# Minibinder interface on a Bacillales thymidylate kinase

An arginine on a strand of the target, thymidylate kinase from Bacillales, marked the binding site, where an aspartate, a methionine and a tyrosine of the starting minibinder gathered around it. All structures and outcomes here were computed by a predictive model, not measured.

Target sequence: MSYSKGLFVTLEGGEGSGKTTLALKMKETLEKEGFEVVLTREPGGVKVAEDIRGVIMSGEMDATTQAFLFAAARREHLVKKVIPALERGAIVICDRFVHSSLVYQGVVGGLGVKKVFAINEQAIDGKMPDLTLYMDIKPEDGLSRIQADAGREVNHFDQKPLSYHEKIREGYQLIPTFYPEHPYVTIDASQAPNTVYQDAMKVMADLIKKELAS

Starting binder, 65 residues: MTKKEYVKLIISDPFFEYFGFGTDEDIEKSAKLVFEMYFGDEFLEEGIFESFEDFLELFREYLKR

The two are predicted to dock like this:
């Protein structure tokens, strides 16, 4: 039952970093090894969080309002889906979590990392991931992947200048300096998908071994 | 929101097709993962979707053409 505490793993990265593809393959592998795996994402994953996501997507808003909405969606998602899964011993793989808000709202949005962190402290109530995998790729390469895979739908992403995406990447590279004790592992997402998967699973296997020994 | 609005919200995400949906044989597996990832059991328990199959029908409809 100590192994019934579960493992909370988050995936972070800019657009085109391959987080969802990686999450799917990790889920398949871990399930074959006998683990229960819950794959989820933010914002969303439960009804109230999806409703909040709908509000976020509906139009322009004050940057601080947006930060609160993301945090509120995060709180509901944690309480209703993530924490219950962890309590039954599942591995939760979550595409985006608190670090996304620190980067998108804190760094790029200009609110400041500490301000956004303070908002999110109330939402997460001490619940941090056991491991964060940061999927690092140059923005131009990530955007090229989106164009190649999604076709004409990628025009929506082309409205943001490259400098915006470069700031996102810089933000993710800065995050460990704010939380040096949090397990935050960079994965080179420019590699072939199978190599990216192997690198991520090595880190994941080390985490699983560590938690089983404790 | 309605079940159609929820499905539209996730499918309108420009990265949604990046999920790698395969042939029709694979679409149900992909739909299960998408449902788990975006919605979860709450959407069945609250009756927004009557069943996973109810979601799957909309999912196929919006992705096919």
């Amino acid at each position: 039952m100590s192994y019934s505490k579960g493992l909370f793993v988050t995936l972070e990265g800019g657009e085109g970093s391959g987080k969802t593809t990686l999450a799917l393959k990790m889920k398949e592998t871990l399930e074959k090894e006998g683990f229960e795996v819950v794959l989820t994402r933010e914002p969303g994953g439960v009804k109230v969080a999806e409703d909040i996501r709908g509000v976020i997507m509906s139009g322009e808003m004050d940057a601080t309002t947006q930060a609160f909405l993301f945090a509120a969606a995060r709180r509901e998602h944690l309480v209703k889906k993530v924490i219950p899964a962890l309590e039954r011993g599942a591995i939760v793989i979550c595409d985006r979590f608190v670090h996304s808000s620190l980067v998108y709202q804190g760094v790029v949005g200009g609110l400041g990392v500490k301000k956004v962190f303070a908002i999110n402290e109330q939402a997460i109530d001490g619940k941090m991931p056991d491991l964060t995998l940061y999927m690092d790729i140059k923005p131009e390469d990530g955007l090229s992947r989106i164009q190649a895979d999604a076709g004409r739908e990628v025009n929506h992403f082309d409205q943001k200048p490259l400098s915006y995406h470069e700031k996102i990447r810089e933000g993710y590279q800065l995050i460990p300096t704010f939380y040096p004790e949090h397990p935050y592992v960079t994965i080179d997402a420019s590699q072939a998908p199978n190599t990216v998967y192997q690198d991520a699973m090595k880190v994941m296997a080390d985490l699983i071994k560590k938690e089983l020994a404790s | 929101m309605t079940k159609k609005e929820y499905v539209k919200l996730i499918i309108s995400d420009p990265f949604f097709e990046y999920f790698g949906f395969g042939t029709d044989e694979d679409i149900e597996k992909s739909a299960k993962l998408v449902f788990e990832m975006y919605f979860g059991d709450e959407f069945l328990e609250e009756g927004i979707f009557e069943s996973f199959e109810d979601f799957l029908e909309l999912f196929r409809e919006y992705l096919k053409r």

Each design was made from the baseline, meaning the best binder up to that point. Mutations always refer to the binder.

## Helix 2 and the target strand

E36Y+Y38W+F39L changed the end of helix 2. Glu36 had formed a salt bridge with target Lys27, Tyr38 had rested on target Arg41, and Phe39 had grazed target Gly45 and Val46. Once these mutations were introduced, the binder was predicted to be weaker, and the starting design remained the baseline. The variant could not be placed reliably on the target, so no contact or single mutation could be blamed.

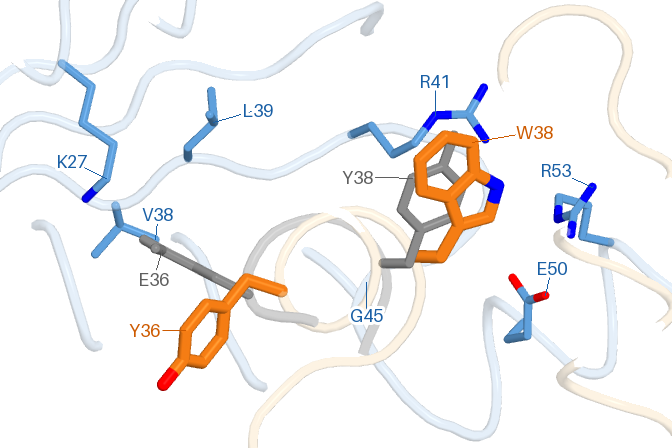
Y38W and E36Y near target Lys27, Val38, Leu39, Arg41, Gly45, Glu50 and Arg53, with old side chains gray, new ones orange and target residues blue. Throughout, dashed lines are the polar contacts of just the one model drawn; the text follows the consensus of the predictions, so the two can differ.

## Helix 1 and the following loop

F15D replaced a loop phenylalanine that lay against target Glu15, Ile146 and Phe157. Predicted binding strength was higher than for the baseline, and the mutation was kept. Asp15 formed salt bridges with target Lys19 and Arg96. Pairing with these basic side chains probably outweighed both the lost aromatic packing and the nearby negative charge of target Glu15.

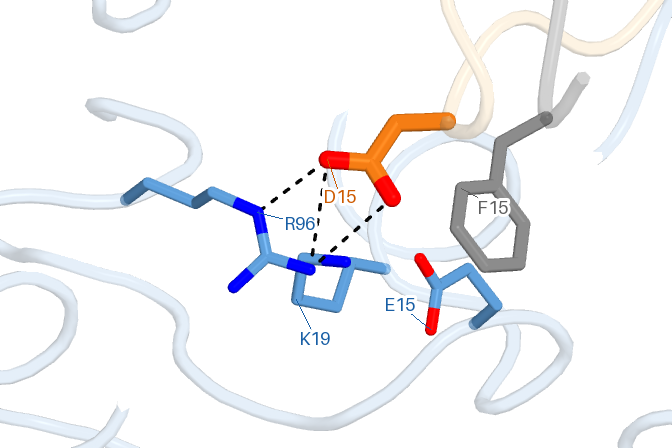
F15D with target Glu15, Lys19 and Arg96, the old binder laid onto the new pose.

I10A shortened a helix 1 residue that only brushed target Arg53. The variant showed improved binding in the model and became the baseline. Ala10 made the same marginal contact, leaving the gain unexplained.

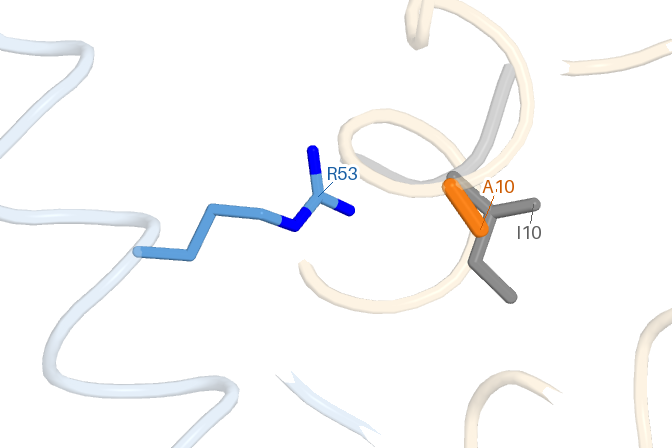
I10A beside target Arg53.

## Around target Lys47 and Arg41

I48D put an acid where a loop isoleucine had leaned on target Lys47. The modelled interface was worse than the baseline's. Asp48 kept the packing and added a salt bridge to that lysine, but binder Leu9 and Leu33 lost contact with target Gly54 and Leu24, respectively. Ion pairs compete with water, and this one may have repaid too little.

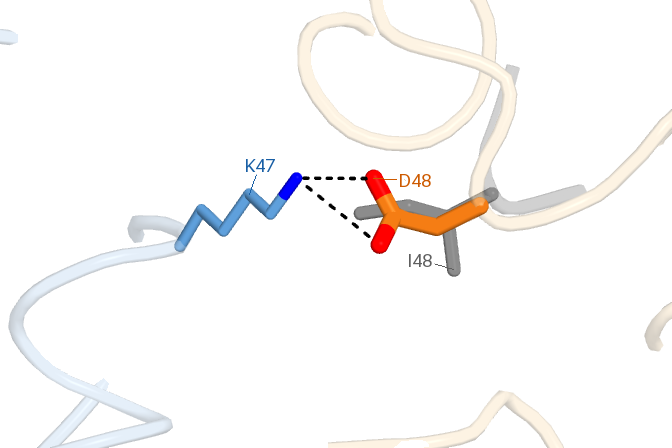
I48D beside target Lys47.

M37H replaced the helix 2 methionine lying along target Leu39, Thr40 and Arg41. With histidine in place, the binder was predicted to be far weaker. His37 hydrogen-bonded to the target backbone at Thr40 and Arg41 but no longer touched Leu39 there. A polar ring was probably a poor substitute for a flexible, nonpolar chain.

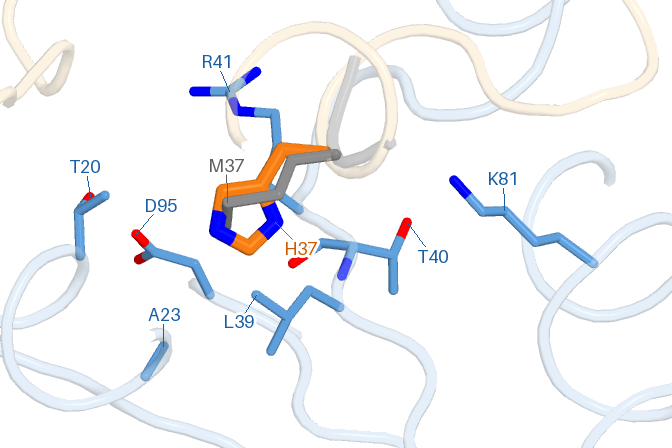
M37H among target Thr20, Ala23, Leu39, Thr40, Arg41, Lys81 and Asp95.

## The target helices beside the strand

F19L altered a loop residue that by then only grazed target Thr21. Computed binding strength seemed level with the baseline, which stayed in place. Leu19 made no lasting target contact, suggesting that the ring had contributed little at this stage.

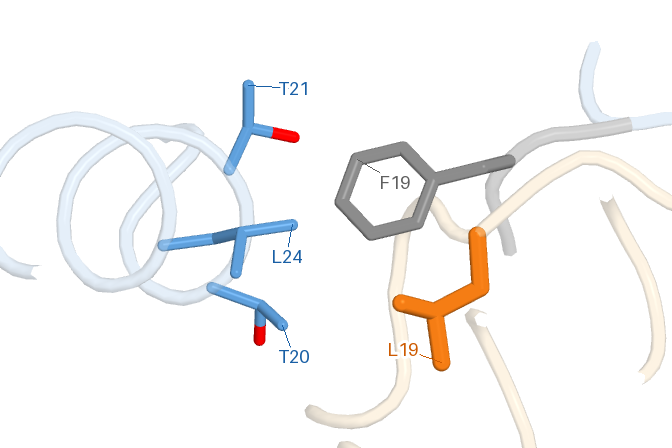
F19L near target Thr20, Thr21 and Leu24.

Y6R+I11V+L33V spanned helices 1 and 2. Tyr6 had packed against target Glu50 and Asp51, hydrogen-bonding to the latter, Leu33 had touched target Thr20 and Leu24, and Ile11 had no regular target partner. The variant showed essentially unchanged predicted binding and was not adopted. Arg6 formed a salt bridge with target Asp51 but sat near the positive target Lys47, while Val33 retained only target Leu24. Gains and losses may have cancelled.

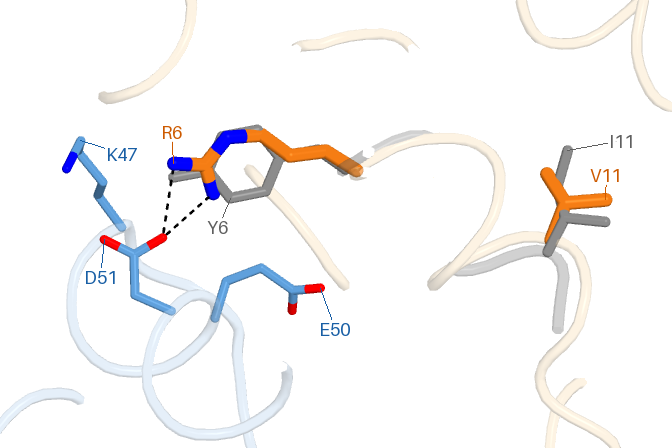
Y6R and I11V, with target Lys47, Glu50 and Asp51.

## Along helices 1 and 2

M37Y placed an aromatic ring where methionine had covered target Leu39, Thr40 and Arg41. Its computed interface fell short of the baseline's. Tyr37 reached target Asp95 with a hydrogen bond but gave up target Thr40, and binder Glu36 lost its bond to the backbone of target Leu39. The rigid ring probably fitted the strand less well.

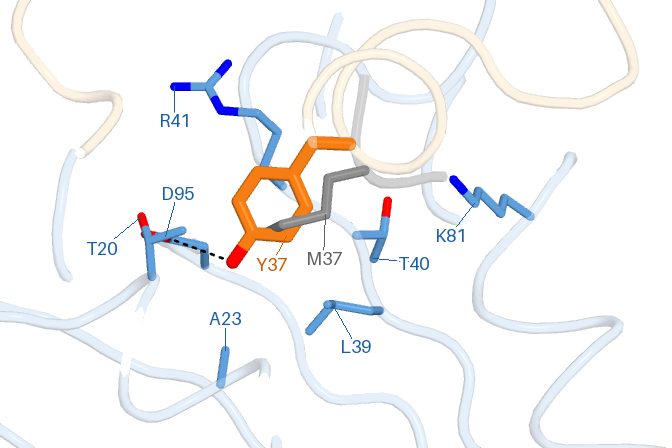
M37Y among target Thr20, Ala23, Leu39, Thr40, Arg41, Lys81 and Asp95.

I11V+S12N+V34I changed helical residues that had no persistent contact with the target. Once they were introduced, the binder was predicted to be tighter, and all three were carried forward. Asn12 just reached target His156, Val11 and Ile34 stayed off the interface, and binder Phe21 gained packing against target Gly151. The benefit may have been indirect and could not be assigned to one mutation.

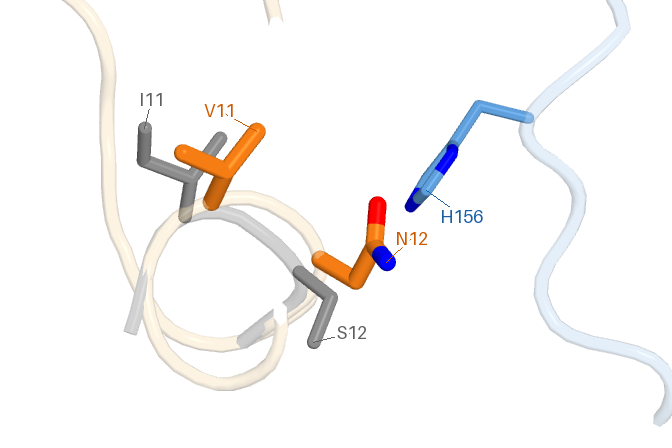
S12N and I11V, with target His156.

M37I offered a branched, nonpolar replacement for the methionine on target Leu39, Thr40 and Arg41. Expected binding strength was lower than for the baseline. Ile37 touched the same residues, although binder Phe21 came away from target Gly151. Together with the histidine and tyrosine results, this suggested that methionine's long, flexible shape mattered beyond hydrophobicity alone.

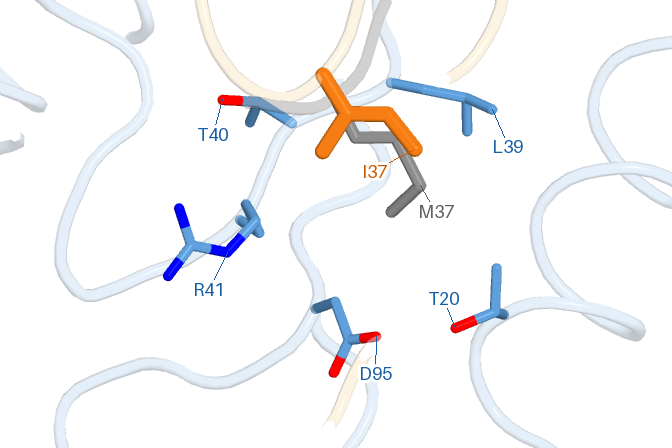
M37I with target Thr20, Leu39, Thr40, Arg41 and Asp95.

Y6R, now on its own, replaced the tyrosine resting on target Glu50 and Asp51. The variant showed reduced binding in the prediction. Arg6 again paired with target Asp51 while approaching target Lys47. Charge repulsion and lost ring packing were plausible costs, perhaps masked earlier by the accompanying mutations or the different baseline.

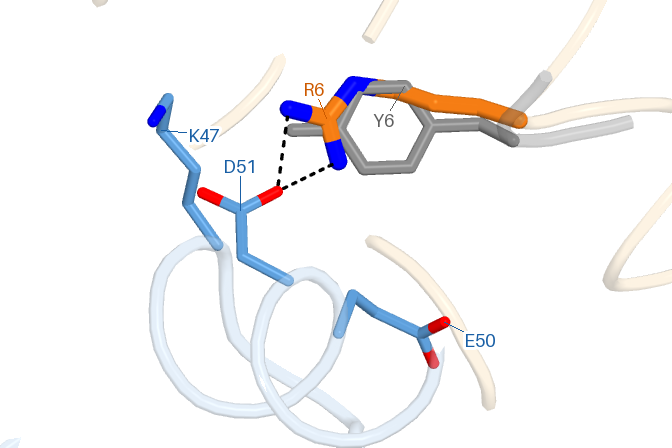
Y6R beside target Lys47, Glu50 and Asp51.

K29W enlarged a helix 2 residue that only skimmed target Leu24. The predicted interface was poorer than the baseline's. Trp29 did settle against that leucine, so the contacts did not account for the decline.

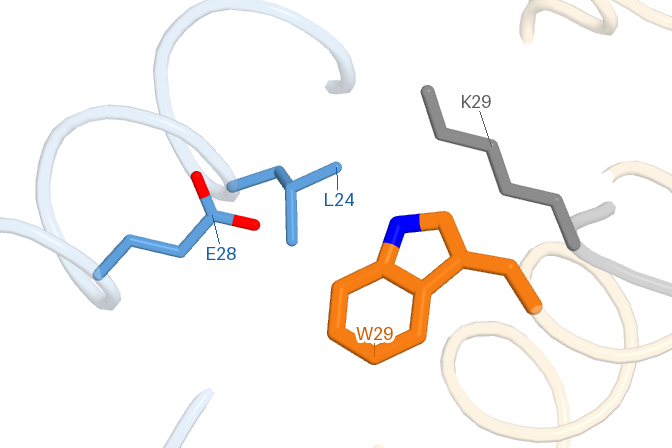
K29W near target Leu24 and Glu28.

## The first loop and its flanking helices

Y6R+Y18F+F21L changed three aromatic residues. Tyr6 had contacted target Glu50 and Asp51, Tyr18 target Arg152, and Phe21 target Gly151. With these mutations, the modelled binder became weaker. Phe18 preserved its contact, Leu21 merely brushed target Ala150, and Arg6 again lay near both Asp51 and Lys47 of the target. Y6R could have explained the loss, though the other mutations were not isolated.

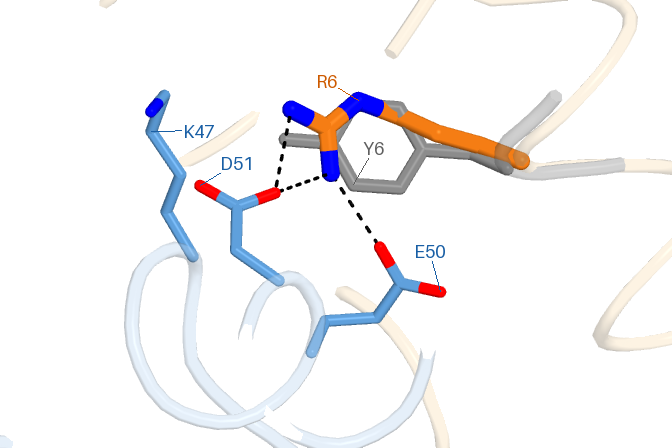
The Y6R mutation of this design, with target Lys47, Glu50 and Asp51.

Y6R+D15N+I34V replaced the same tyrosine, the aspartate paired with target Lys19 and Arg96, and an isoleucine outside the interface. Predicted binding strength was far lower than for the baseline. Asn15 held only hydrogen bonds in place of the salt bridges, Arg6 repeated its earlier contacts, and Val34 stayed clear of the target. The drop exceeded that of Y6R alone, consistent with a role for charge at position 15, although I34V may also have contributed.

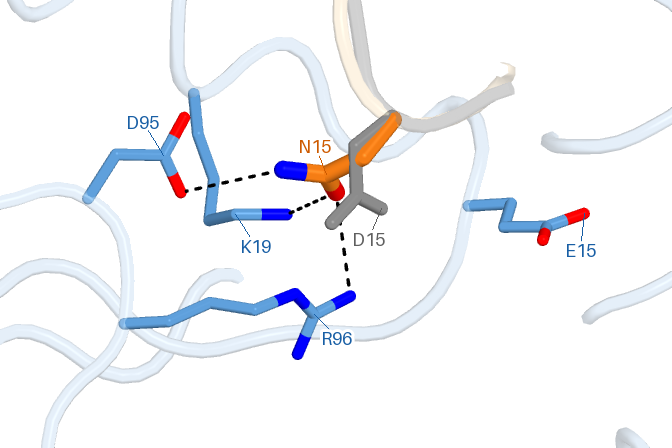
D15N among target Glu15, Lys19, Asp95 and Arg96.

D15E+F16W+K29Q lengthened the acid facing target Lys19 and Arg96, enlarged the ring on target Thr20, and neutralized the lysine grazing target Leu24. The variant showed reduced computed binding. The new glutamate kept both salt bridges but lay near target Glu15 and Asp95. Trp16 left target Thr20 and made a backbone hydrogen bond to target Arg152, while Gln29 found no stable partner. The larger side chains may have displaced the loop, but their effects could not be separated.

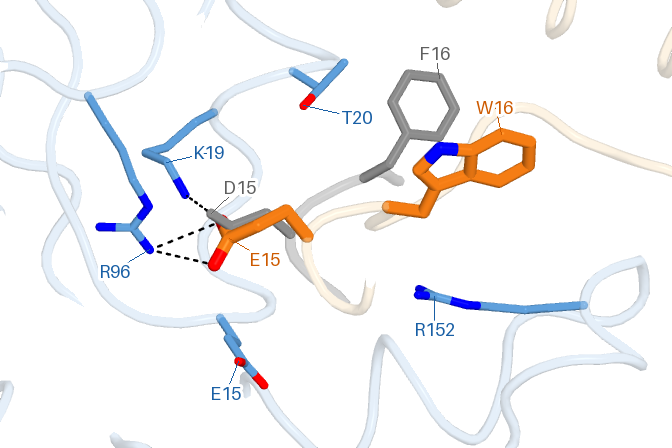
D15E and F16W, with target Glu15, Lys19, Thr20, Arg96 and Arg152.

## Helices 2, 3 and 4

F43Q exchanged the helix 3 ring lying against target Lys47 and Glu50 for an amide. The modelled interface was far worse than the baseline's. Gln43 made no sustained target contact, and neighbouring binder Glu42 lost its hold on target Lys47. Lysine and glutamate have nonpolar stems, and the ring had probably anchored this helix by covering them.

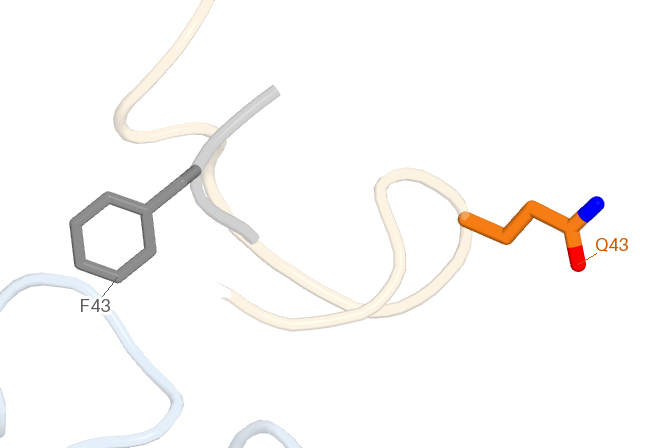
F43Q with the old binder laid onto the new pose and no target residue near enough to draw.

L33F enlarged the helix 2 leucine that rested on target Leu24. Once it was introduced, the binder was expected to bind more weakly. Phe33 reached target Leu39 as well, but binder Phe16 lost its packing against target Thr20. The extra bulk may have disturbed the nearby loop.

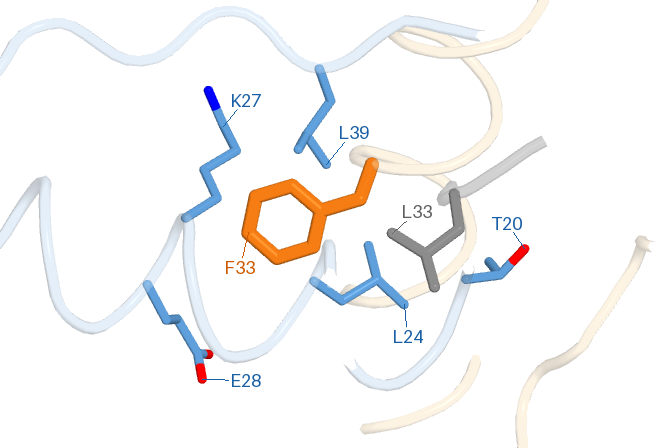
L33F among target Thr20, Leu24, Lys27, Glu28 and Leu39.

Y62E changed a helix 4 tyrosine that had no consistent target contact. Predicted binding strength was higher than for the baseline, and the mutation was kept. Glu62 also stayed off the target. In the loop, binder Glu17 traded a hydrogen bond with target Thr21 for one to the backbone of target Lys19, and binder Asp15 no longer lay close to target Glu15. The contacts did not reveal how this remote mutation helped.

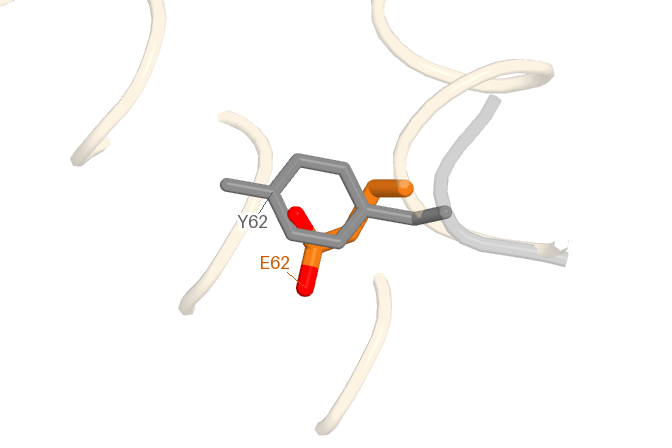
Y62E, with no target residue near enough to draw.

## The whole interface

The best design carried I10A+I11V+S12N+F15D+V34I+Y62E. Its interface was modelled with confidence, and its predicted binding was far better than that of the starting binder.

Final sequence: MTKKEYVKLAVNDPDFEYFGFGTDEDIEKSAKLIFEMYFGDEFLEEGIFESFEDFLELFREELKR

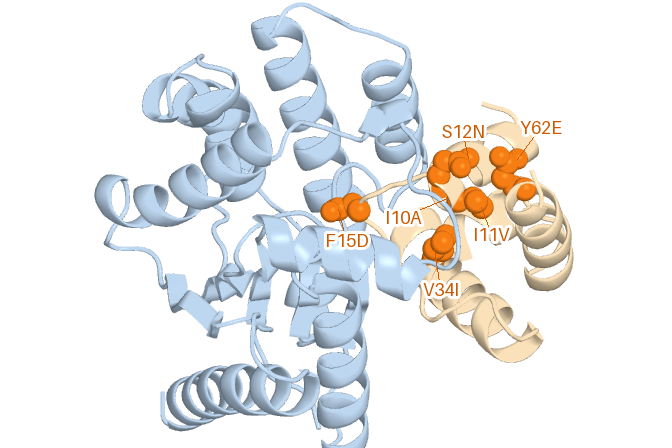
The final complex, with the target pale blue, the binder pale orange and side chains that differ from the start as orange spheres.

## What the target wanted from a binder

The predictions favored a short acid at binder position 15, paired with target Lys19 and Arg96. They also favored flexible Met37 along the target strand from Leu39 to Arg41, aromatic Phe43 over target Lys47 and Glu50, and Tyr6 against target Glu50 and Asp51. Binder Asp13 formed salt bridges with target Arg41 and Arg53, and binder Glu17 bonded to the target backbone from Gly18 to Thr20, though neither was varied.

The predictions argued against rings or branching at position 37, a polar amide at 43, arginine at 6, and large aromatics at 29 or 33. An added salt bridge or hydrogen bond often failed to compensate for disturbed packing. Several predicted gains came from residues with little or no target contact, so positions behind the interface also merited attention.